The surface this antibody covers on the META domain-containing protein of Burkholderia multivorans is a long loop, flanked by a helix and a few strand residues. It offers exposed backbone for hydrogen bonding, nonpolar side chains to lean on, and positively charged arginines.

The target sequence: SGKSHADRSAARYAAFAVGHAVQLLDDTSWELTRWQNADGTPRTIPHGDNGEPIKLQLSTQSGVRHASGFSGCNRYMGPYNVKNGLLSFGPLAGTRMACPNTLGGQLERAYLDALAHIAKTGVLMRAPQQLQIVTEAGDTLTFTRRGQ

The starting antibody Fv: VH: EVQLVESGGGLVQPGGSLRLSCAASGFTLPFMDMNWVRQAPGKGLEWVGEIISMPNGGTTHYAESVKGRFTISRDDSKNSLYLQMNSLKTEDTAVYYCARLHRNGGDWTYINYEFSPWGQGTTVTVSS VL: DIVMTQTPLSLSVTPGQPASISCKSSQSLLDSNGYTNLNWVLQKPGQSPQRLIYEASNRHSGVPDRFSGSGSGTDFTLKISRVEAEDVGVYYCMQSRSLNTFGQGTKLEIK

This is the structural model for those sequences.
């Protein structure tokens, strides 16, 4: 392929870090910073002045892998697993607030659907660290690491 | 796989007490609204009560026919739901199901599809 | 409490013919998010209940497309476009807008 030196270094580091990515995803916190539709166009997401950001926290502090976060209107939670580098979620639950006229409220079902249909997971180790989720439909969700 | 398994049914005299259990696997029970539904012999389904998910306050609500006599609880460490039935009457004779009933918001598993939200039931017979 | 009324309570259908079941609620089932909290449940003979339809018109996974739900507000309908032998059982509507309430059930039989 025609990859640059930086791209090859990132790819090698990401491949090496797949085993370490299991450890790196545990006990991390993430904010959704980009959502690219399958056709390559950007999707507008809440951040900055247009709403509270969508968040994902992955924790082992309860003795099991437990995800939690903010899905655009509500808090959500449920189990997660990382197997062969792929992040997956079990059944998700959440609060039941209504947000019918906000960007976050409009995106919430789509976001939770994306988490239910993950095809690929990758972690970019360069600061700021990023988690990418590619859905089965071909959308790419990019999270930036927060907190620590 | 998601499963709900009821147990603890049996024969009891009027005025007696019985405690039903529902063991859940494949999901975290305290994060979901959980329900007890009963079906008397030859009759339709009757909602008995609910316990609301922990994220939404964990409150309990009951059908008028059982209010004050039945208590729903859960044990997070055992991933289990309970129905304590006191002051039992002959009209409480039924198959009792624990169930996850669909409600918009708070339970996103309907997006994922494939598991039954109902257990197999446990039979309670209240008879002298 | 929201009262759910089903009609008919019993229905005999020739295989291959359509069936229609009505469910009426005493109050609107529309919530503040714009969703209708009306569900349909089937109990086949000797089995636990199973889900069919959520939010008035959406089929749960694995439900054949001959089942369709419609309606809004207080008036709802379940239709089976071509009844098959496996469709025998009791059909319940259920509201989840305020607590949970089942209709009386409609027994579907093949004649």

Binder residues carry HC for the heavy chain or LC for the light chain, and residues without a prefix belong to the target. Numbering runs sequentially along each chain, not by an antibody scheme. All structures and binding effects here come from computation, not experiment. Each candidate is compared with its parent, the best design up to that point.

## Candidate 1: HC G106W

The HC G106W variant is built from the starting design, and it is predicted to be the weaker binder. In the parent, this CDR-H3 glycine makes a backbone-to-backbone hydrogen bond with target G94. With tryptophan there, the antibody has no reliably modelled placement. Such a close approach between backbones probably leaves little room for a large ring, and the glycine stays.

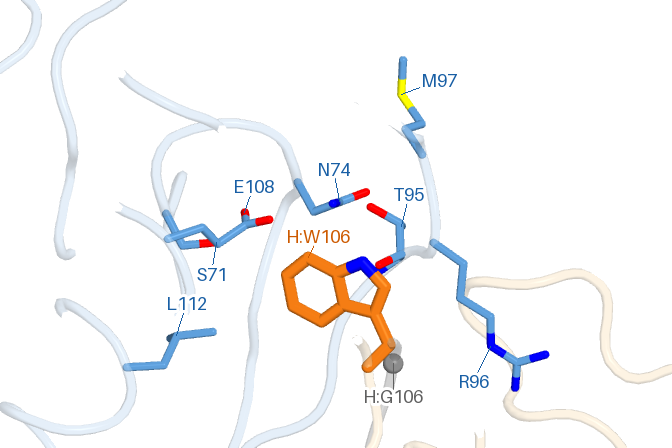
HC G106W near target T95, R96 and M97, with the old side chain in gray, the new one in orange and target residues in blue. The close-ups each come from a single predicted structure, whose polar contacts are dashed; the description keeps to bonds found in a majority of the models.

## Candidate 2: HC N56L and HC I111R

The verdict on HC N56L with HC I111R is reduced predicted binding. HC N56, in CDR-H2, hydrogen bonds to the backbone of target G94 and R96, while HC I111, in CDR-H3, only grazes D113. The new complex is too uncertain to read contacts from. Leucine cannot replace those hydrogen bonds, but this pair alone cannot tell us which mutation is responsible. Neither is kept.

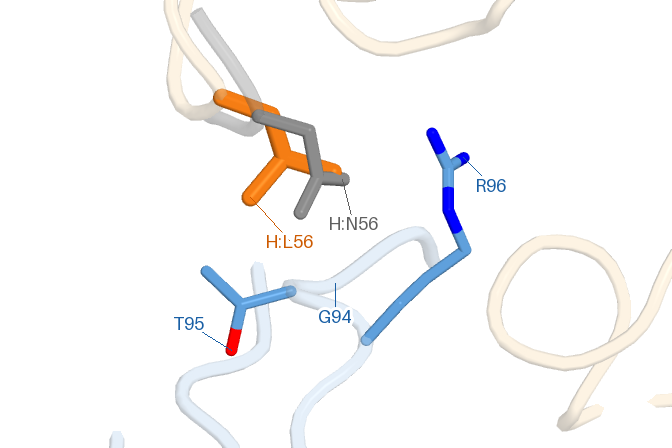
HC N56L overlaid on the parent's pose, beside target G94, T95 and R96.

## Candidate 3: HC W108P and HC Y110F

With HC W108P and HC Y110F in place, the binder is expected to underperform the parent. Both sit in CDR-H3. HC W108 bridges the target's loop and helix, lying against L92, A93, R109 and L112 and pairing its backbone with that of L92. HC Y110 merely brushes R109.

No dependable binding geometry emerges. Proline lacks both the broad ring and a backbone NH, which makes it the likelier culprit, though the two mutations are not separated. Both are dropped.

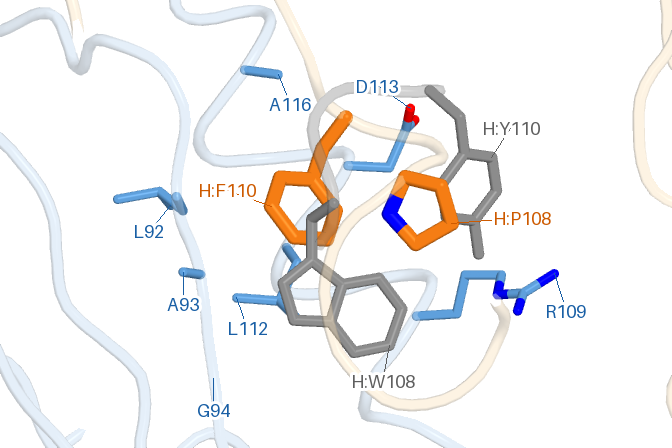
HC W108P and HC Y110F with target L92, A93, R109 and L112.

## Candidate 4: HC M32Y

Consider HC M32Y: relative to the parent, predicted affinity is raised. The CDR-H1 methionine rests against target P91 and A93. Tyrosine lies against L92 and A93 and adds a hydrogen bond to the backbone of P91, although HC F27 loses its own contact with that proline. A side chain that can both pack and hydrogen bond plausibly suits this exposed loop better. This candidate becomes the parent.

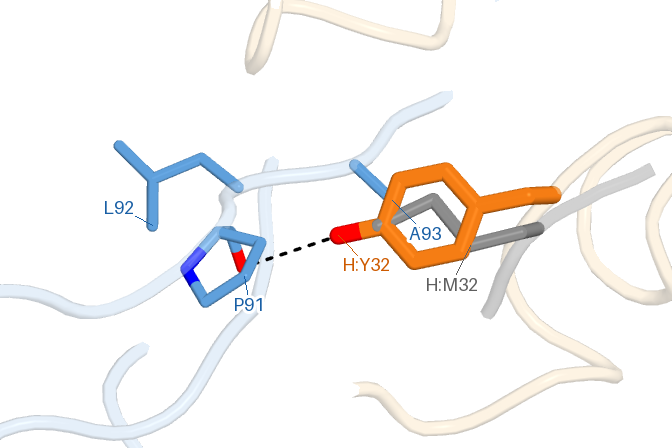
HC M32Y beside target P91, L92 and A93.

## Candidate 5: HC N56L

I'd call HC N56L, now on its own, a loser for predicted binding, and by a wide margin. The asparagine nestles against target T95 and R96 while hydrogen bonding to the backbone of G94 and R96. The leucine variant cannot be placed with confidence. Since the two side chains are of broadly similar size, losing the polar amide is the likely cause. The parent stands.

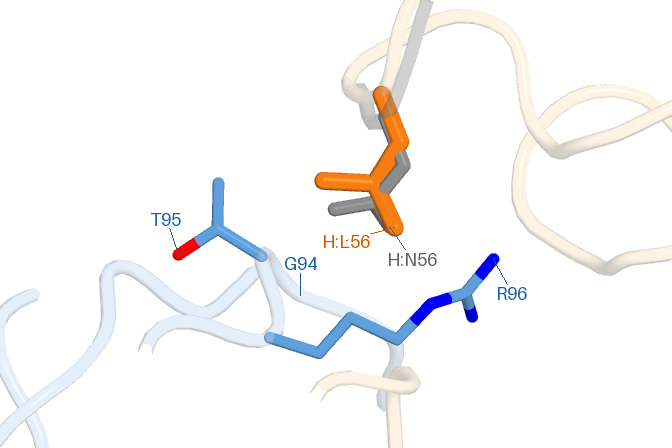
HC N56L laid onto the parent's pose, with target G94, T95 and R96.

## Candidate 6: LC N33L

Checked in silico, LC N33L looks like a major downgrade. In the parent, this CDR-L1 asparagine touches target A98 and hydrogen bonds to the backbone of C99. The variant gives no trustworthy pose, but a reasonable inference is that leucine leaves a polar backbone group without its partner. The asparagine is retained.

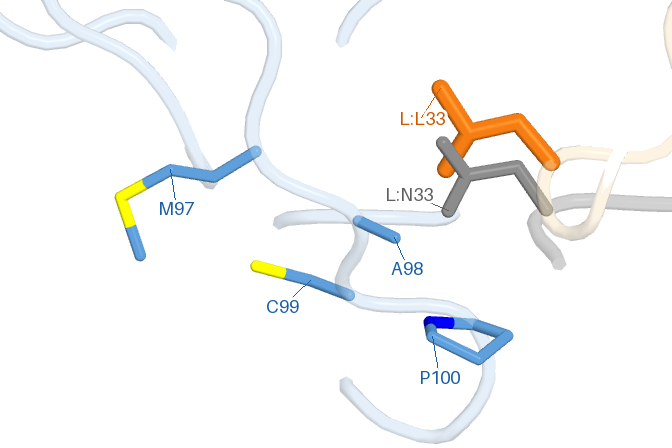
LC N33L alongside target M97, A98, C99 and P100.

## Candidate 7: HC D33N

Built from the same parent, the HC D33N variant is predicted to be a far weaker binder. HC D33, in CDR-H1, forms a salt bridge with target R96, and with asparagine the antibody finds no clear position on the target. The mutation nearly preserves shape while removing charge, so the charge appears to be what matters. It may be especially useful because the positive HC R103 also lies close to R96. The aspartate stays.

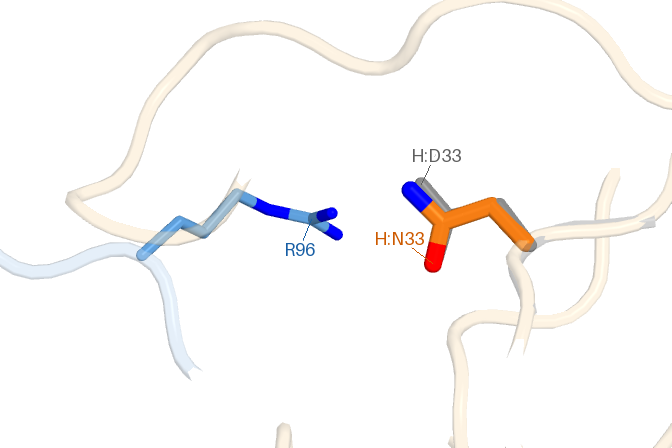
HC D33N superimposed on the parent's pose, next to target R96.

## Candidate 8: HC P55D and LC S32P

The computed verdict on HC P55D with LC S32P is sharply reduced binding. HC P55, in CDR-H2, sits against target M77, while LC S32, in CDR-L1, skims A98 and P100. The new contacts cannot be assigned reliably. Aspartate would be a poor partner for a nonpolar methionine, and a new proline could distort the light-chain loop. Either or both may be at fault, and neither goes forward.

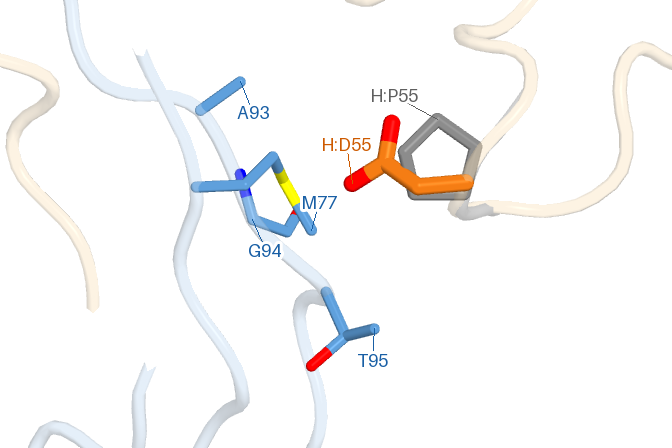
HC P55D overlaid on the parent's pose, near target M77, A93, G94 and T95.

## Candidate 9: HC Y113N and HC F115H

With HC Y113N and HC F115H in place, the binder is predicted to outbind the parent. HC Y113 hydrogen bonds to the backbone of target F89 and G90 and leans on G90 and P91, whereas its replacement makes no lasting contact. HC position 115 has no steady contact before or after.

Elsewhere in CDR-H3, HC I111 gains packing against L112 and HC E114 against P91, while HC N112 loses its packing against A116. The loop may be settling into a better fit, but the mutated residues' own contacts do not explain the gain, and neither can take sole credit. Both pass into the new parent.

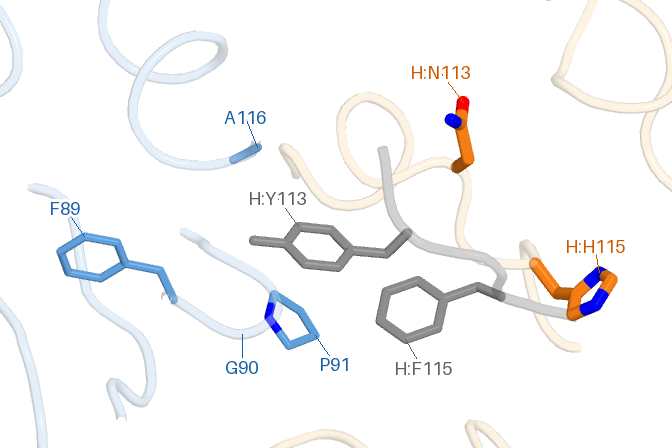
HC Y113N and HC F115H with target F89, G90, P91 and A116.

## Candidate 10: HC N112D and LC S32P

Consider HC N112D together with LC S32P: modelled affinity falls far below the parent's. Both original residues make only glancing contacts, HC N112 with target F89, G90 and A116, and LC S32 with A98 and P100. These hardly explain so large a loss, and the variant has no convincing pose. LC S32P has now appeared in two poor pairs, which casts suspicion on it without clearing the new charge in CDR-H3. Both are discarded.

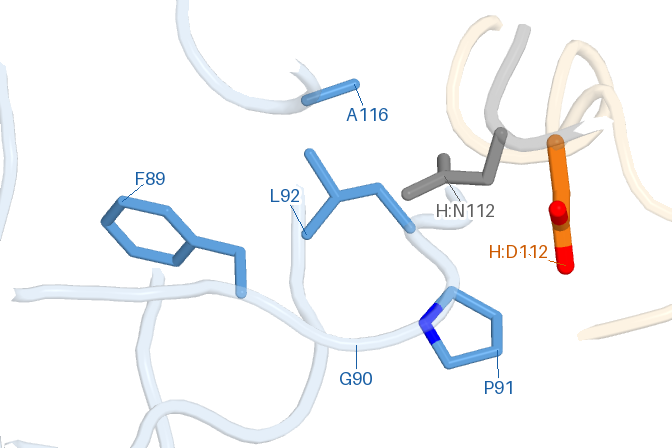
HC N112D laid onto the parent's pose, near target F89, G90 and A116.

## Candidate 11: HC I111R

I'd call HC I111R by itself a loser for predicted binding. In the current parent, the isoleucine lies along the target helix at L112, D113 and A116. Arginine keeps contact with D113, forms a salt bridge to it, and hydrogen bonds through its backbone to H117. However, it gives up the packing against L112 and A116 and brings a positive charge near R109. Those costs seem to outweigh the new polar contacts, and the parent is unchanged.

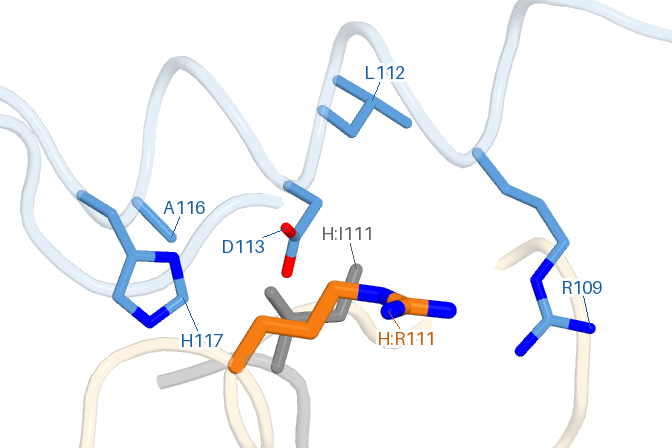
HC I111R among target R109, L112, D113, A116 and H117.

## Candidate 12: HC N56G

Checked computationally, HC N56G looks like a steep downgrade. Glycine removes the side chain that reaches the backbone of target G94 and R96, and the modelled complex becomes uncertain. Extra loop flexibility may contribute, but what glycine and leucine share here is the missing amide, which points again to its hydrogen bonds. HC N56 remains.

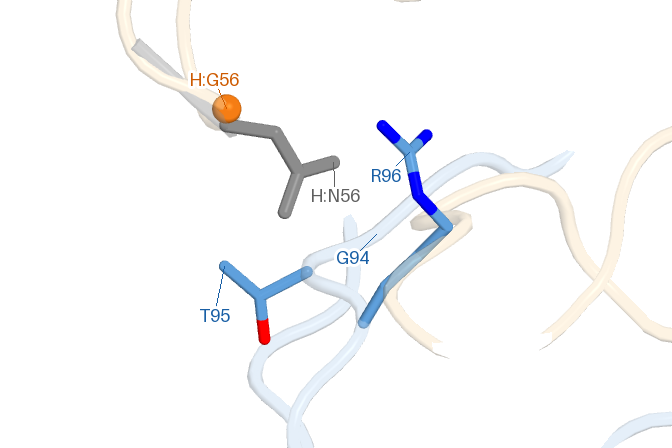
HC N56G superimposed on the parent's pose, with target G94, T95 and R96.

## Candidate 13: HC I111L

The HC I111L variant, built from the parent, is predicted to be a much stronger binder. Leucine keeps isoleucine's packing against target L112 and D113, lets go of A116, and gains a hydrogen bond from its backbone to H117. Nearby, HC W108 now also touches E108.

Arginine makes the H117 bond too, so that bond alone is unlikely to explain the gain. More plausibly, moving the side-chain branch away from the backbone allows it while preserving nonpolar contact with L112 and adding no charge near R109. This candidate becomes the parent.

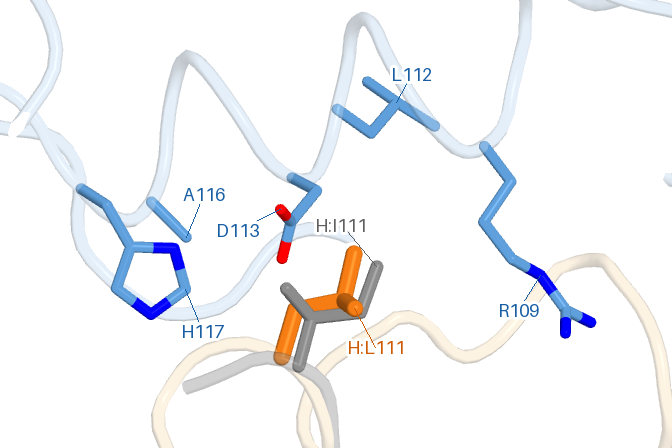
HC I111L with target R109, L112, D113, A116 and H117.

## Candidate 14: HC I52Y and HC L111H

The verdict on HC I52Y with HC L111H is greatly reduced predicted binding. HC I52, in CDR-H2, only just reaches target R96, while HC L111 engages L112, D113 and H117. The variant yields no reliable arrangement. Tyrosine might crowd the space around R96, and the more polar histidine might fit the helix poorly, but their effects cannot be untangled. Neither is adopted.

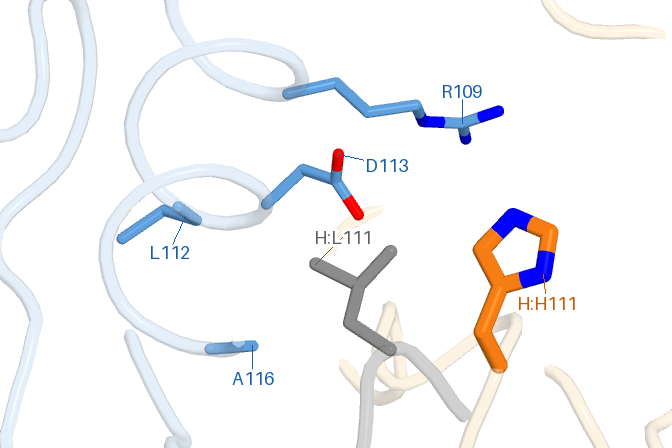
HC L111H near target R109, L112, D113 and A116.

## The best design and what this target wants

Candidate 13 is the best overall. It carries HC M32Y, HC I111L, HC Y113N and HC F115H, has a confidently modelled interface, and is predicted to bind far better than the start.

Its sequence: VH: EVQLVESGGGLVQPGGSLRLSCAASGFTLPFYDMNWVRQAPGKGLEWVGEIISMPNGGTTHYAESVKGRFTISRDDSKNSLYLQMNSLKTEDTAVYYCARLHRNGGDWTYLNNEHSPWGQGTTVTVSS VL: DIVMTQTPLSLSVTPGQPASISCKSSQSLLDSNGYTNLNWVLQKPGQSPQRLIYEASNRHSGVPDRFSGSGSGTDFTLKISRVEAEDVGVYYCMQSRSLNTFGQGTKLEIK

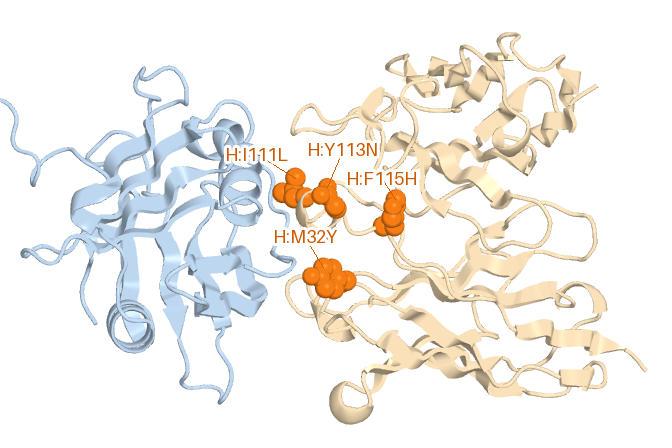
The whole final complex, with the target in pale blue, the binder in pale orange and the side chains that differ from the start as orange spheres.

Along the target loop, the predictions favor partners for exposed backbone: asparagine at HC 56 and LC 33, and a compact glycine at HC 106. They favor a negative charge at HC 33 facing R96, and tyrosine over methionine at HC 32, although that tyrosine retains only its A93 contact in the final model.

Toward the helix, they favor leucine at HC 111 and support keeping the tryptophan at HC 108 that spans loop and helix. Asparagine at HC 113 and histidine at HC 115 are favored as a pair, perhaps through the shape of CDR-H3. The final model also has HC F31 and HC P55 covering M77, and LC E55, LC Y35 and HC Y110 meeting R109, though none of these is tested alone.

The changes to avoid, by these predictions, are removing the backbone-binding amides, neutralizing HC D33, adding bulk at HC 106 and putting arginine at HC 111. Proline at HC 108 or LC 32, aspartate at HC 55 or HC 112, tyrosine at HC 52 and histidine at HC 111 also deserve caution, though that evidence comes only from paired mutations.